# A minibinder on the surface of a DUF1667 protein

The surface covered by the binder comprised a strand, a helix and nearby loops of a DUF1667 domain-containing protein from a Christensenellaceae bacterium. The 65-residue minibinder lay across it using helices 1 and 3. None of these binders was made or assayed, so every structure and outcome is a prediction.

Target: MQEREIICVSCPMGCRMTVTLSENEVIKVENNTCKRGETYAKQECISPMRMITAVAPVKGSKTPISVKTEEPIPKDKIMAVMDEINSADFSTPIHIGDTLIEDVASTGVNVIATKTLL

Starting binder: GPSVEDLELRMMLVIRRIKEAGRMTEADKREFHDAMEEAARKGMDPDMMKLLQMMFDKVEAQVSN

Backbone model:
Amino acid sequence: MQEREIICVSCPMGCRMTVTLSENEVIKVENNTCKRGETYAKQECISPMRMITAVAPVKGSKTPISVKTEEPIPKDKIMAVMDEINSADFSTPIHIGDTLIEDVASTGVNVIATKTLL
Amino acid sequence: GPSVEDLELRMMLVIRRIKEAGRMTEADKREFHDAMEEAARKGMDPDMMKLLQMMFDKVEAQVSN
């Protein structure tokens, strides 16, 4: 459970609201004066999350490795994740499920192999 | 012809090559553009195409100064 304070910009009142979050889900909105404030809070506190898949070259191999993030990551981190994958040097052997990049782009999420490449 | 995966790899390699060289050639631009056109014809995920284009634009801006 996390709490976050936001100020509603949907009307001149500027209500200071407390939003309770769990795993990118709004559990509770407090101190809103109108329904528009609750809707605003839900929209502002939830980050879109995406799984990333990619291919990357492997040293000495004509066959690329395919990878994915182990968990969804925030949409605004996608470019940083792809930049790190693009810059990484991979080499065989790689087994499906191997962690190829730890804590990619400071997301707390690993990049793992989705196929074996010997 | 090349698969969608092959076209993604080709575009990723162009981007990496430009970053490593610190400059972009006309051949680099053509290779990326041609791969993107073929990826579109083969139905590559539009979100992936947008991402690759954004990565290309970023590296183009970085080496243009």

The target offered nonpolar side chains around Val55, Pro57 and Pro64, and along its helix at Ile78, Met79 and Met82. Beside these ran a polar stretch from Asp83 to Asp89. Each step mutated the baseline, meaning the best design up to that point.

## Helix 1 and the target's loops

With Glu5→Leu + Leu13→Ala + Arg16→Gln, binding was expected to decrease sharply from the baseline. Binder Glu5 and Leu13 had rested against target Val55 and Pro57, respectively. Arg16 had formed a salt bridge with target Asp89 and hydrogen bonds to the backbone of Asn86 and Ala88. The variant could not be placed reliably, and no single mutation could be blamed.

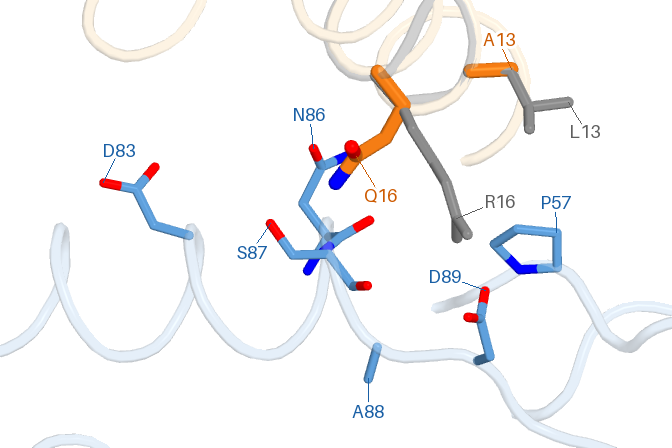
Arg16→Gln and Leu13→Ala overlaid on the baseline pose, with old side chains gray, new ones orange, and target residues, including Pro57 and Asp89, blue. In every panel, a dashed line is a polar contact in that particular model; the text goes by what most predictions agree on, which may be fewer bonds.

Arg16→Tyr modified the binder next, and predicted affinity fell steeply. No dependable binding mode remained. Tyrosine lacks the positive charge that had paired with target Asp89, a likely reason for the loss.

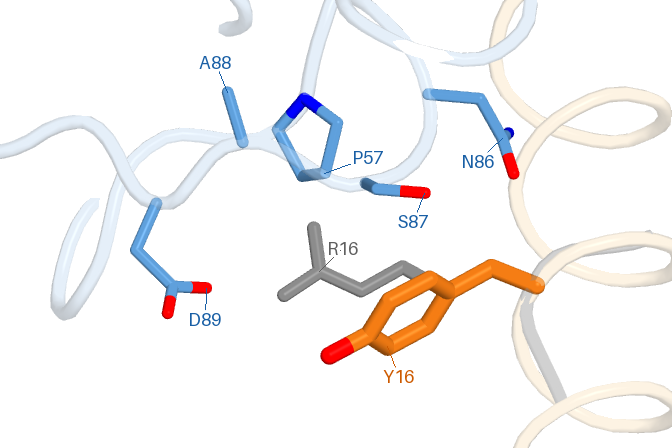
Arg16→Tyr on the baseline pose, near target Asn86 and Asp89.

## Helices 2 and 3

For modelled binding, Lys42→Ala was strongly detrimental. Neither side chain at this helix 2 position touched the target consistently. Binder Met55 lost its contact with target Asn86, but the contacts did not explain so large an effect.

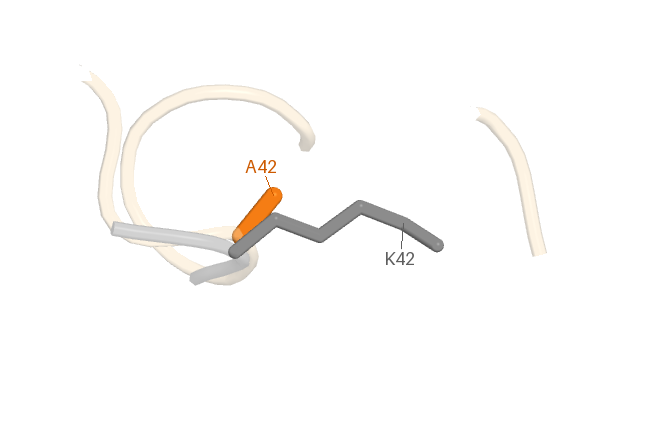
Lys42→Ala, with no target residue near enough to show.

Once Lys58→Trp was introduced, expected binding dropped far below the baseline. The lysine, on helix 3, had formed a salt bridge with target Asp83. With a bulky, uncharged ring there, the binder's position became uncertain.

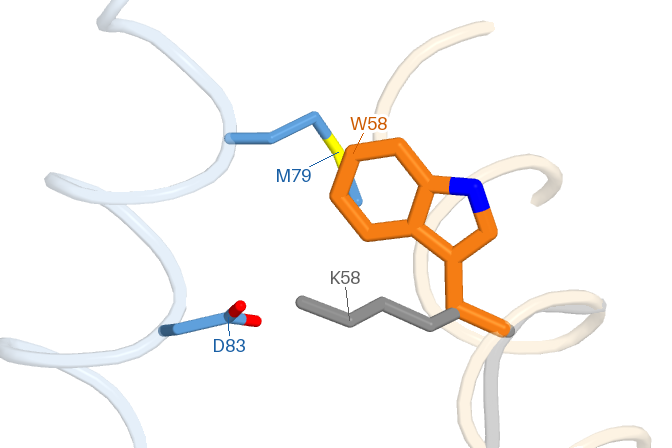
Lys58→Trp on the baseline pose, beside target Met79 and Asp83.

The binder then received Lys58→Leu, and its computed affinity plunged. Again no reliable complex emerged. Two quite different neutral side chains had fared alike, which pointed to the missing charge opposite target Asp83 more than to bulk.

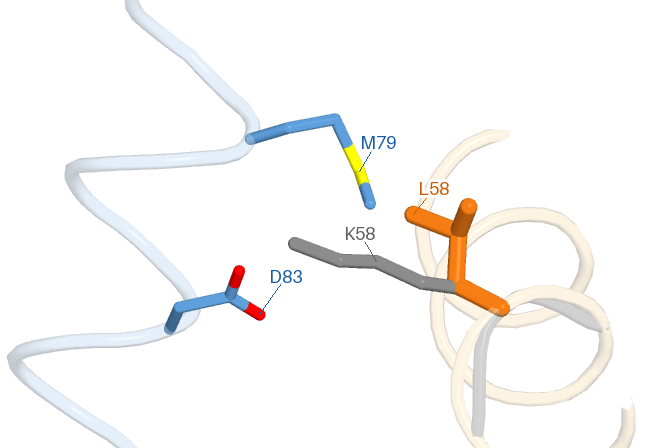
Lys58→Leu on the baseline pose, beside target Met79 and Asp83.

## Around the end of the target's helix

Arg16→Lys + Lys19→Arg + Met49→Ala was beneficial for predicted binding. Binder Lys16 kept the salt bridge to target Asp89 and the backbone hydrogen bonds to Asn86 and Ala88, and also reached the backbone of Ser87. Arg19 preserved the hydrogen bonds to target Asn86 and Ser87, while position 49 made no lasting contact before or after. Binder Glu20 now sat near target Asp89, a potentially repulsive pairing.

The added hydrogen bond may have helped, although no mutation was tried alone. All three entered the baseline.

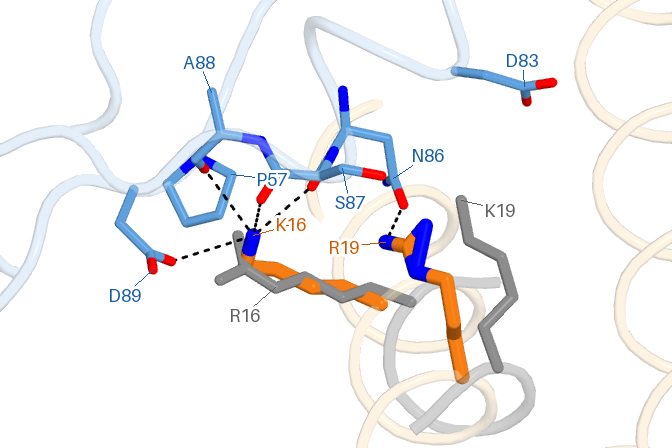
Arg16→Lys and Lys19→Arg with target Asp83, Asn86, Ser87, Ala88 and Asp89.

With Glu8→Pro + Arg19→Ser + Met55→Asp, binding was expected to weaken greatly. Binder Glu8 had hydrogen-bonded to the backbone of target Val55, Arg19 had engaged the polar stretch, and Met55 had lain against target Met79, Met82 and Asn86. The variant had no trustworthy placement. Any of the mutations could have contributed: proline disrupts helices, serine has little reach, and aspartate is costly to bury among methionines.

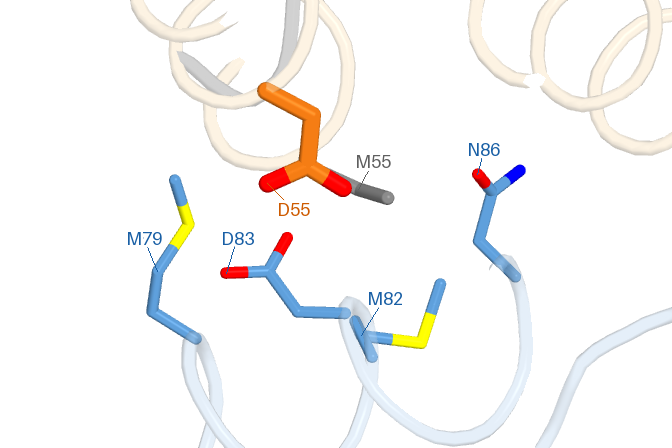
Met55→Asp on the baseline pose, facing target Met79, Met82 and Asn86.

## Along the target's strand

Glu5→Lys + Leu9→Phe + Leu51→Met came next, and modelled affinity fell a long way. Binder position 5 still touched target Val55, and position 51 still met target Ile78, Met79 and Met82. Phe9 kept target Pro57 and Pro64 but exchanged Ala56 for Val55. Elsewhere, binder Lys16 gained contact with target Pro57, and binder Glu8 lost its hydrogen bond to the strand. These modest shifts gave no clear explanation.

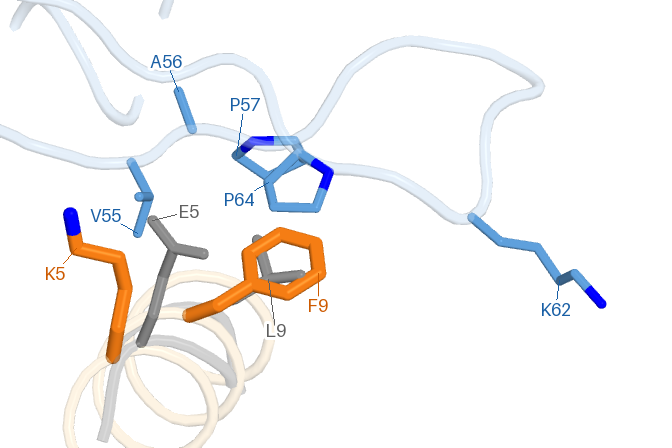
Leu9→Phe and Glu5→Lys near target Val55, Pro57 and Pro64.

For computed binding, Met48→Arg was beneficial. The methionine, on helix 3, had only grazed target Thr53 and Met82, whereas arginine hydrogen-bonded to the Thr53 backbone. A long donor side chain probably suited the backbone carbonyl there. The gain came even though binder Glu8 lost its hydrogen bond to target Val55, and Arg48 was carried forward.

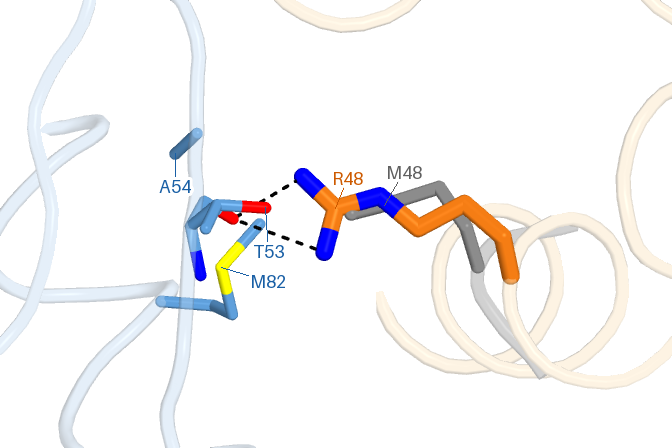
Met48→Arg beside target Thr53, Ala54 and Met82.

## The face of the target's helix

Once Arg19→Leu + Glu20→Asp + Leu51→Phe was applied, expected binding decreased drastically. In this baseline, binder Arg19 had formed a salt bridge with target Asp83 in addition to its hydrogen bonds. Glu20 had lain near target Asp89, and Leu51 against target Ile78, Met79 and Met82. No convincing complex was found, perhaps because of lost polar bonds or crowding by the ring.

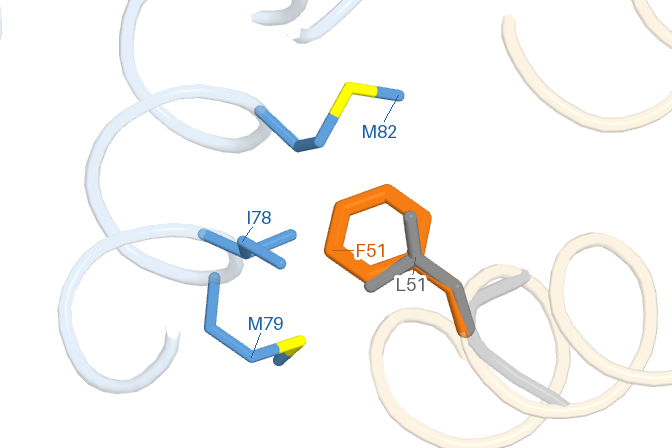
Leu51→Phe on the baseline pose, against target Ile78, Met79 and Met82.

The following step made Arg19→Tyr alone, and predicted affinity fell sharply. The binder no longer had a well-defined position. Tyrosine can form hydrogen bonds, but it presumably could not replace a flexible cation reaching target Asp83, Asn86 and Ser87 together.

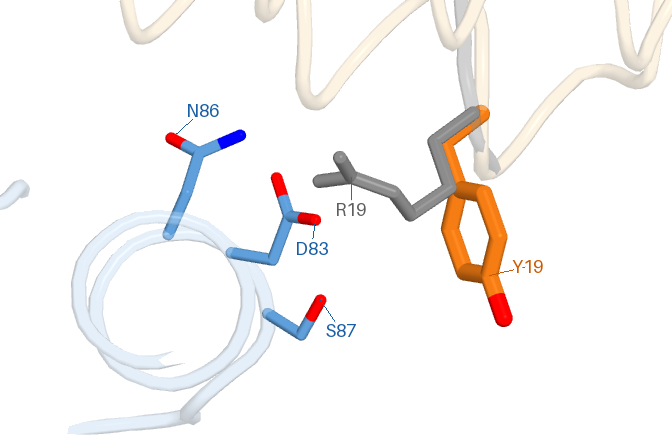
Arg19→Tyr with target Asp83, Asn86 and Ser87.

Met12→Asn was highly detrimental to modelled binding. Binder Met12 had nestled against target Met82 and Asn86, with its own backbone hydrogen-bonded to Asn86. The variant could not be positioned with confidence. A short, polar side chain probably left that packing site unfilled.

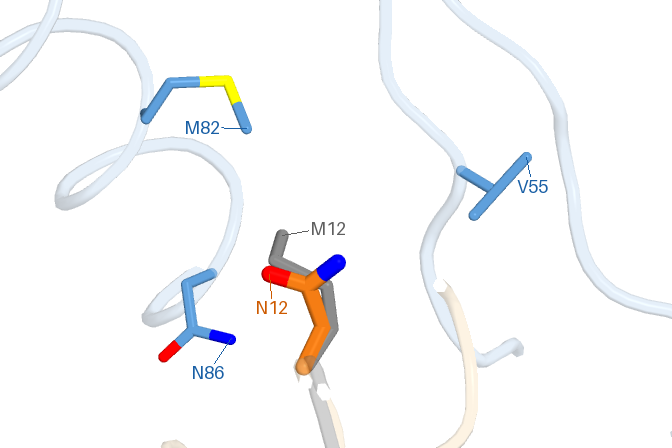
Met12→Asn on the baseline pose, near target Val55, Met82 and Asn86.

## The strand and its neighboring prolines

With Leu9→Asn, binding was expected to increase over the baseline. Leucine had touched target Val55, Ala56, Pro57 and Pro64, while asparagine touched only Pro64. However, binder Glu5 gained contact with target Pro64 and a salt bridge to target Lys115, and binder Met12 reached target Pro57. On helix 3, Leu51 and Lys58 lost contact with target Met79.

The smaller residue may have let helix 1 settle differently, so that the benefit came through its neighbors. Asn9 joined the baseline.

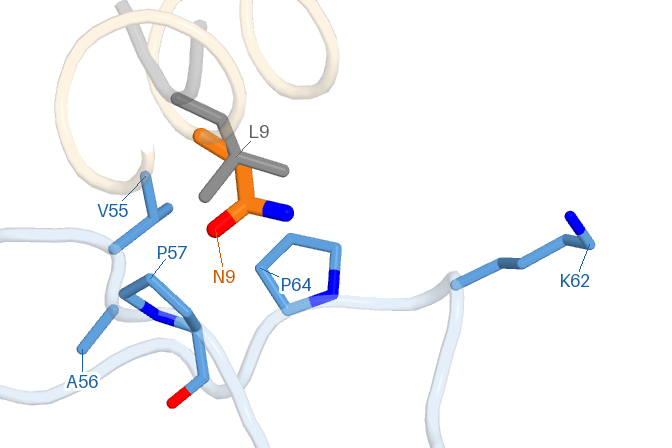
Leu9→Asn among target Val55, Ala56, Pro57 and Pro64.

The binder was then altered by Arg48→Lys, and its computed affinity held about steady. Lysine kept the hydrogen bond to the backbone of target Thr53 but not the one arginine now made to its side chain. Binder Glu8 regained its bond to target Val55, and binder Leu51 its contact with target Met79. These changes may have balanced out, and the baseline retained Arg48.

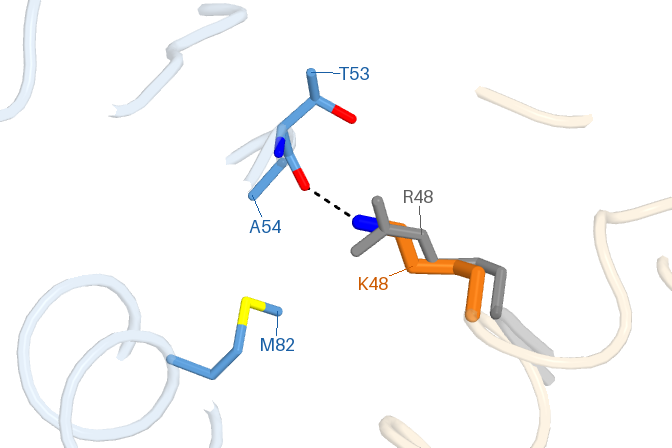
Arg48→Lys beside target Thr53, Ala54 and Met82.

For predicted binding, Glu8→Val was detrimental. Valine still touched target Val55, but binder Arg48 lost its hydrogen bonds to target Thr53. The glutamate may have helped to orient that arginine.

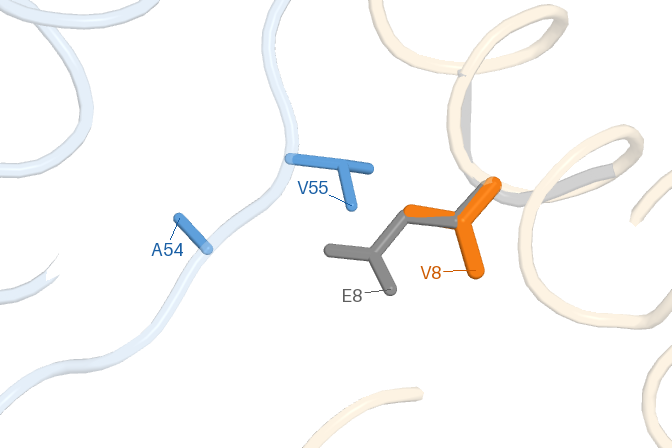
Glu8→Val next to target Ala54 and Val55.

## Along the length of helix 1

Once Glu5→Tyr + Arg19→Tyr + Glu20→His was introduced, expected binding sank far below the baseline. The variant had no reliable placement. It removed the like charge near target Asp89, but also the binder's salt-bridge partners for target Lys115 and Asp83. Arg19→Tyr had been very damaging alone, so the other two mutations could not be judged.

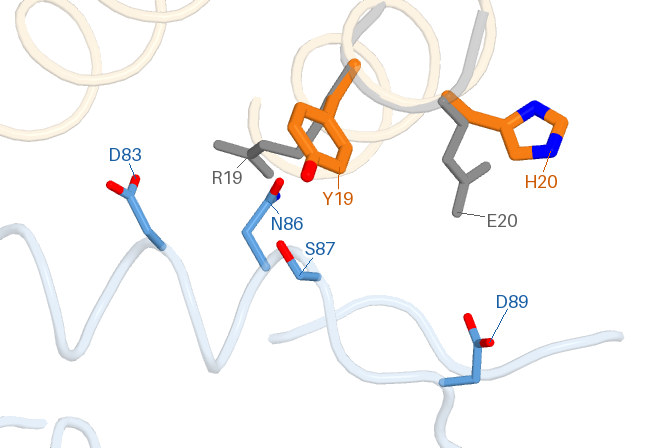
Arg19→Tyr and Glu20→His on the baseline pose, near target Asp83, Asn86, Ser87 and Asp89.

Glu5→Lys + Asn9→Tyr + Met12→Lys modified the same helix, and modelled affinity fell steeply. No dependable binding mode emerged. Lys5 might have repelled target Lys115, Tyr9 might have crowded target Pro64, and Lys12 put a charge where methionine had met target Pro57 and Met82. This step could not separate those possibilities.

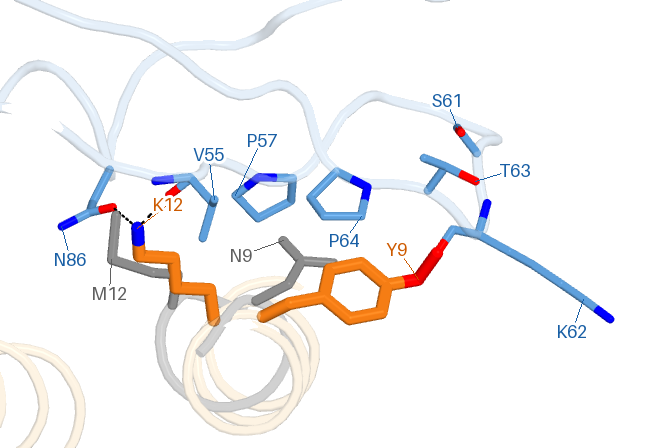
Met12→Lys and Asn9→Tyr with target Val55, Pro57, Pro64 and Asn86.

## The interface as a whole

The best design carried Leu9→Asn + Arg16→Lys + Lys19→Arg + Met48→Arg + Met49→Ala. It was predicted to bind far better than the starting binder, with a confidently modelled interface.

Final binder: GPSVEDLENRMMLVIKRIREAGRMTEADKREFHDAMEEAARKGMDPDRAKLLQMMFDKVEAQVSN

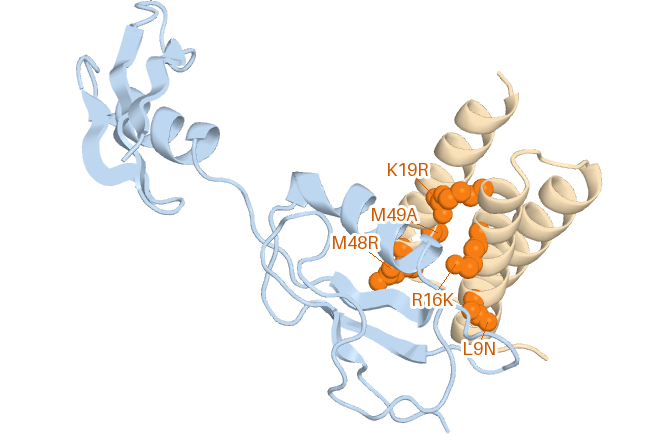
The final complex, with the target pale blue, the binder pale orange and side chains that differ from the start as orange spheres.

The predictions favored long, positive side chains along the target's polar stretch: binder Lys16 opposite target Asp89 and the nearby backbone, Arg19 opposite Asp83, Asn86 and Ser87, and Lys58 opposite Asp83. Nonpolar packing on the target's helix came from binder Met12, Leu51, Met54 and Met55, although only Met12 was mutated alone.

Near the strand, the predictions favored arginine or lysine at binder position 48 to reach target Thr53, glutamate over valine at 8, and asparagine over leucine at 9. In that arrangement, binder Glu5 paired with target Lys115.

They argued against neutral replacements at binder positions 16, 19 and 58, and against polar or charged ones at 12. They also disfavored alanine at 42, showing that a residue without a steady target contact was not necessarily free to change.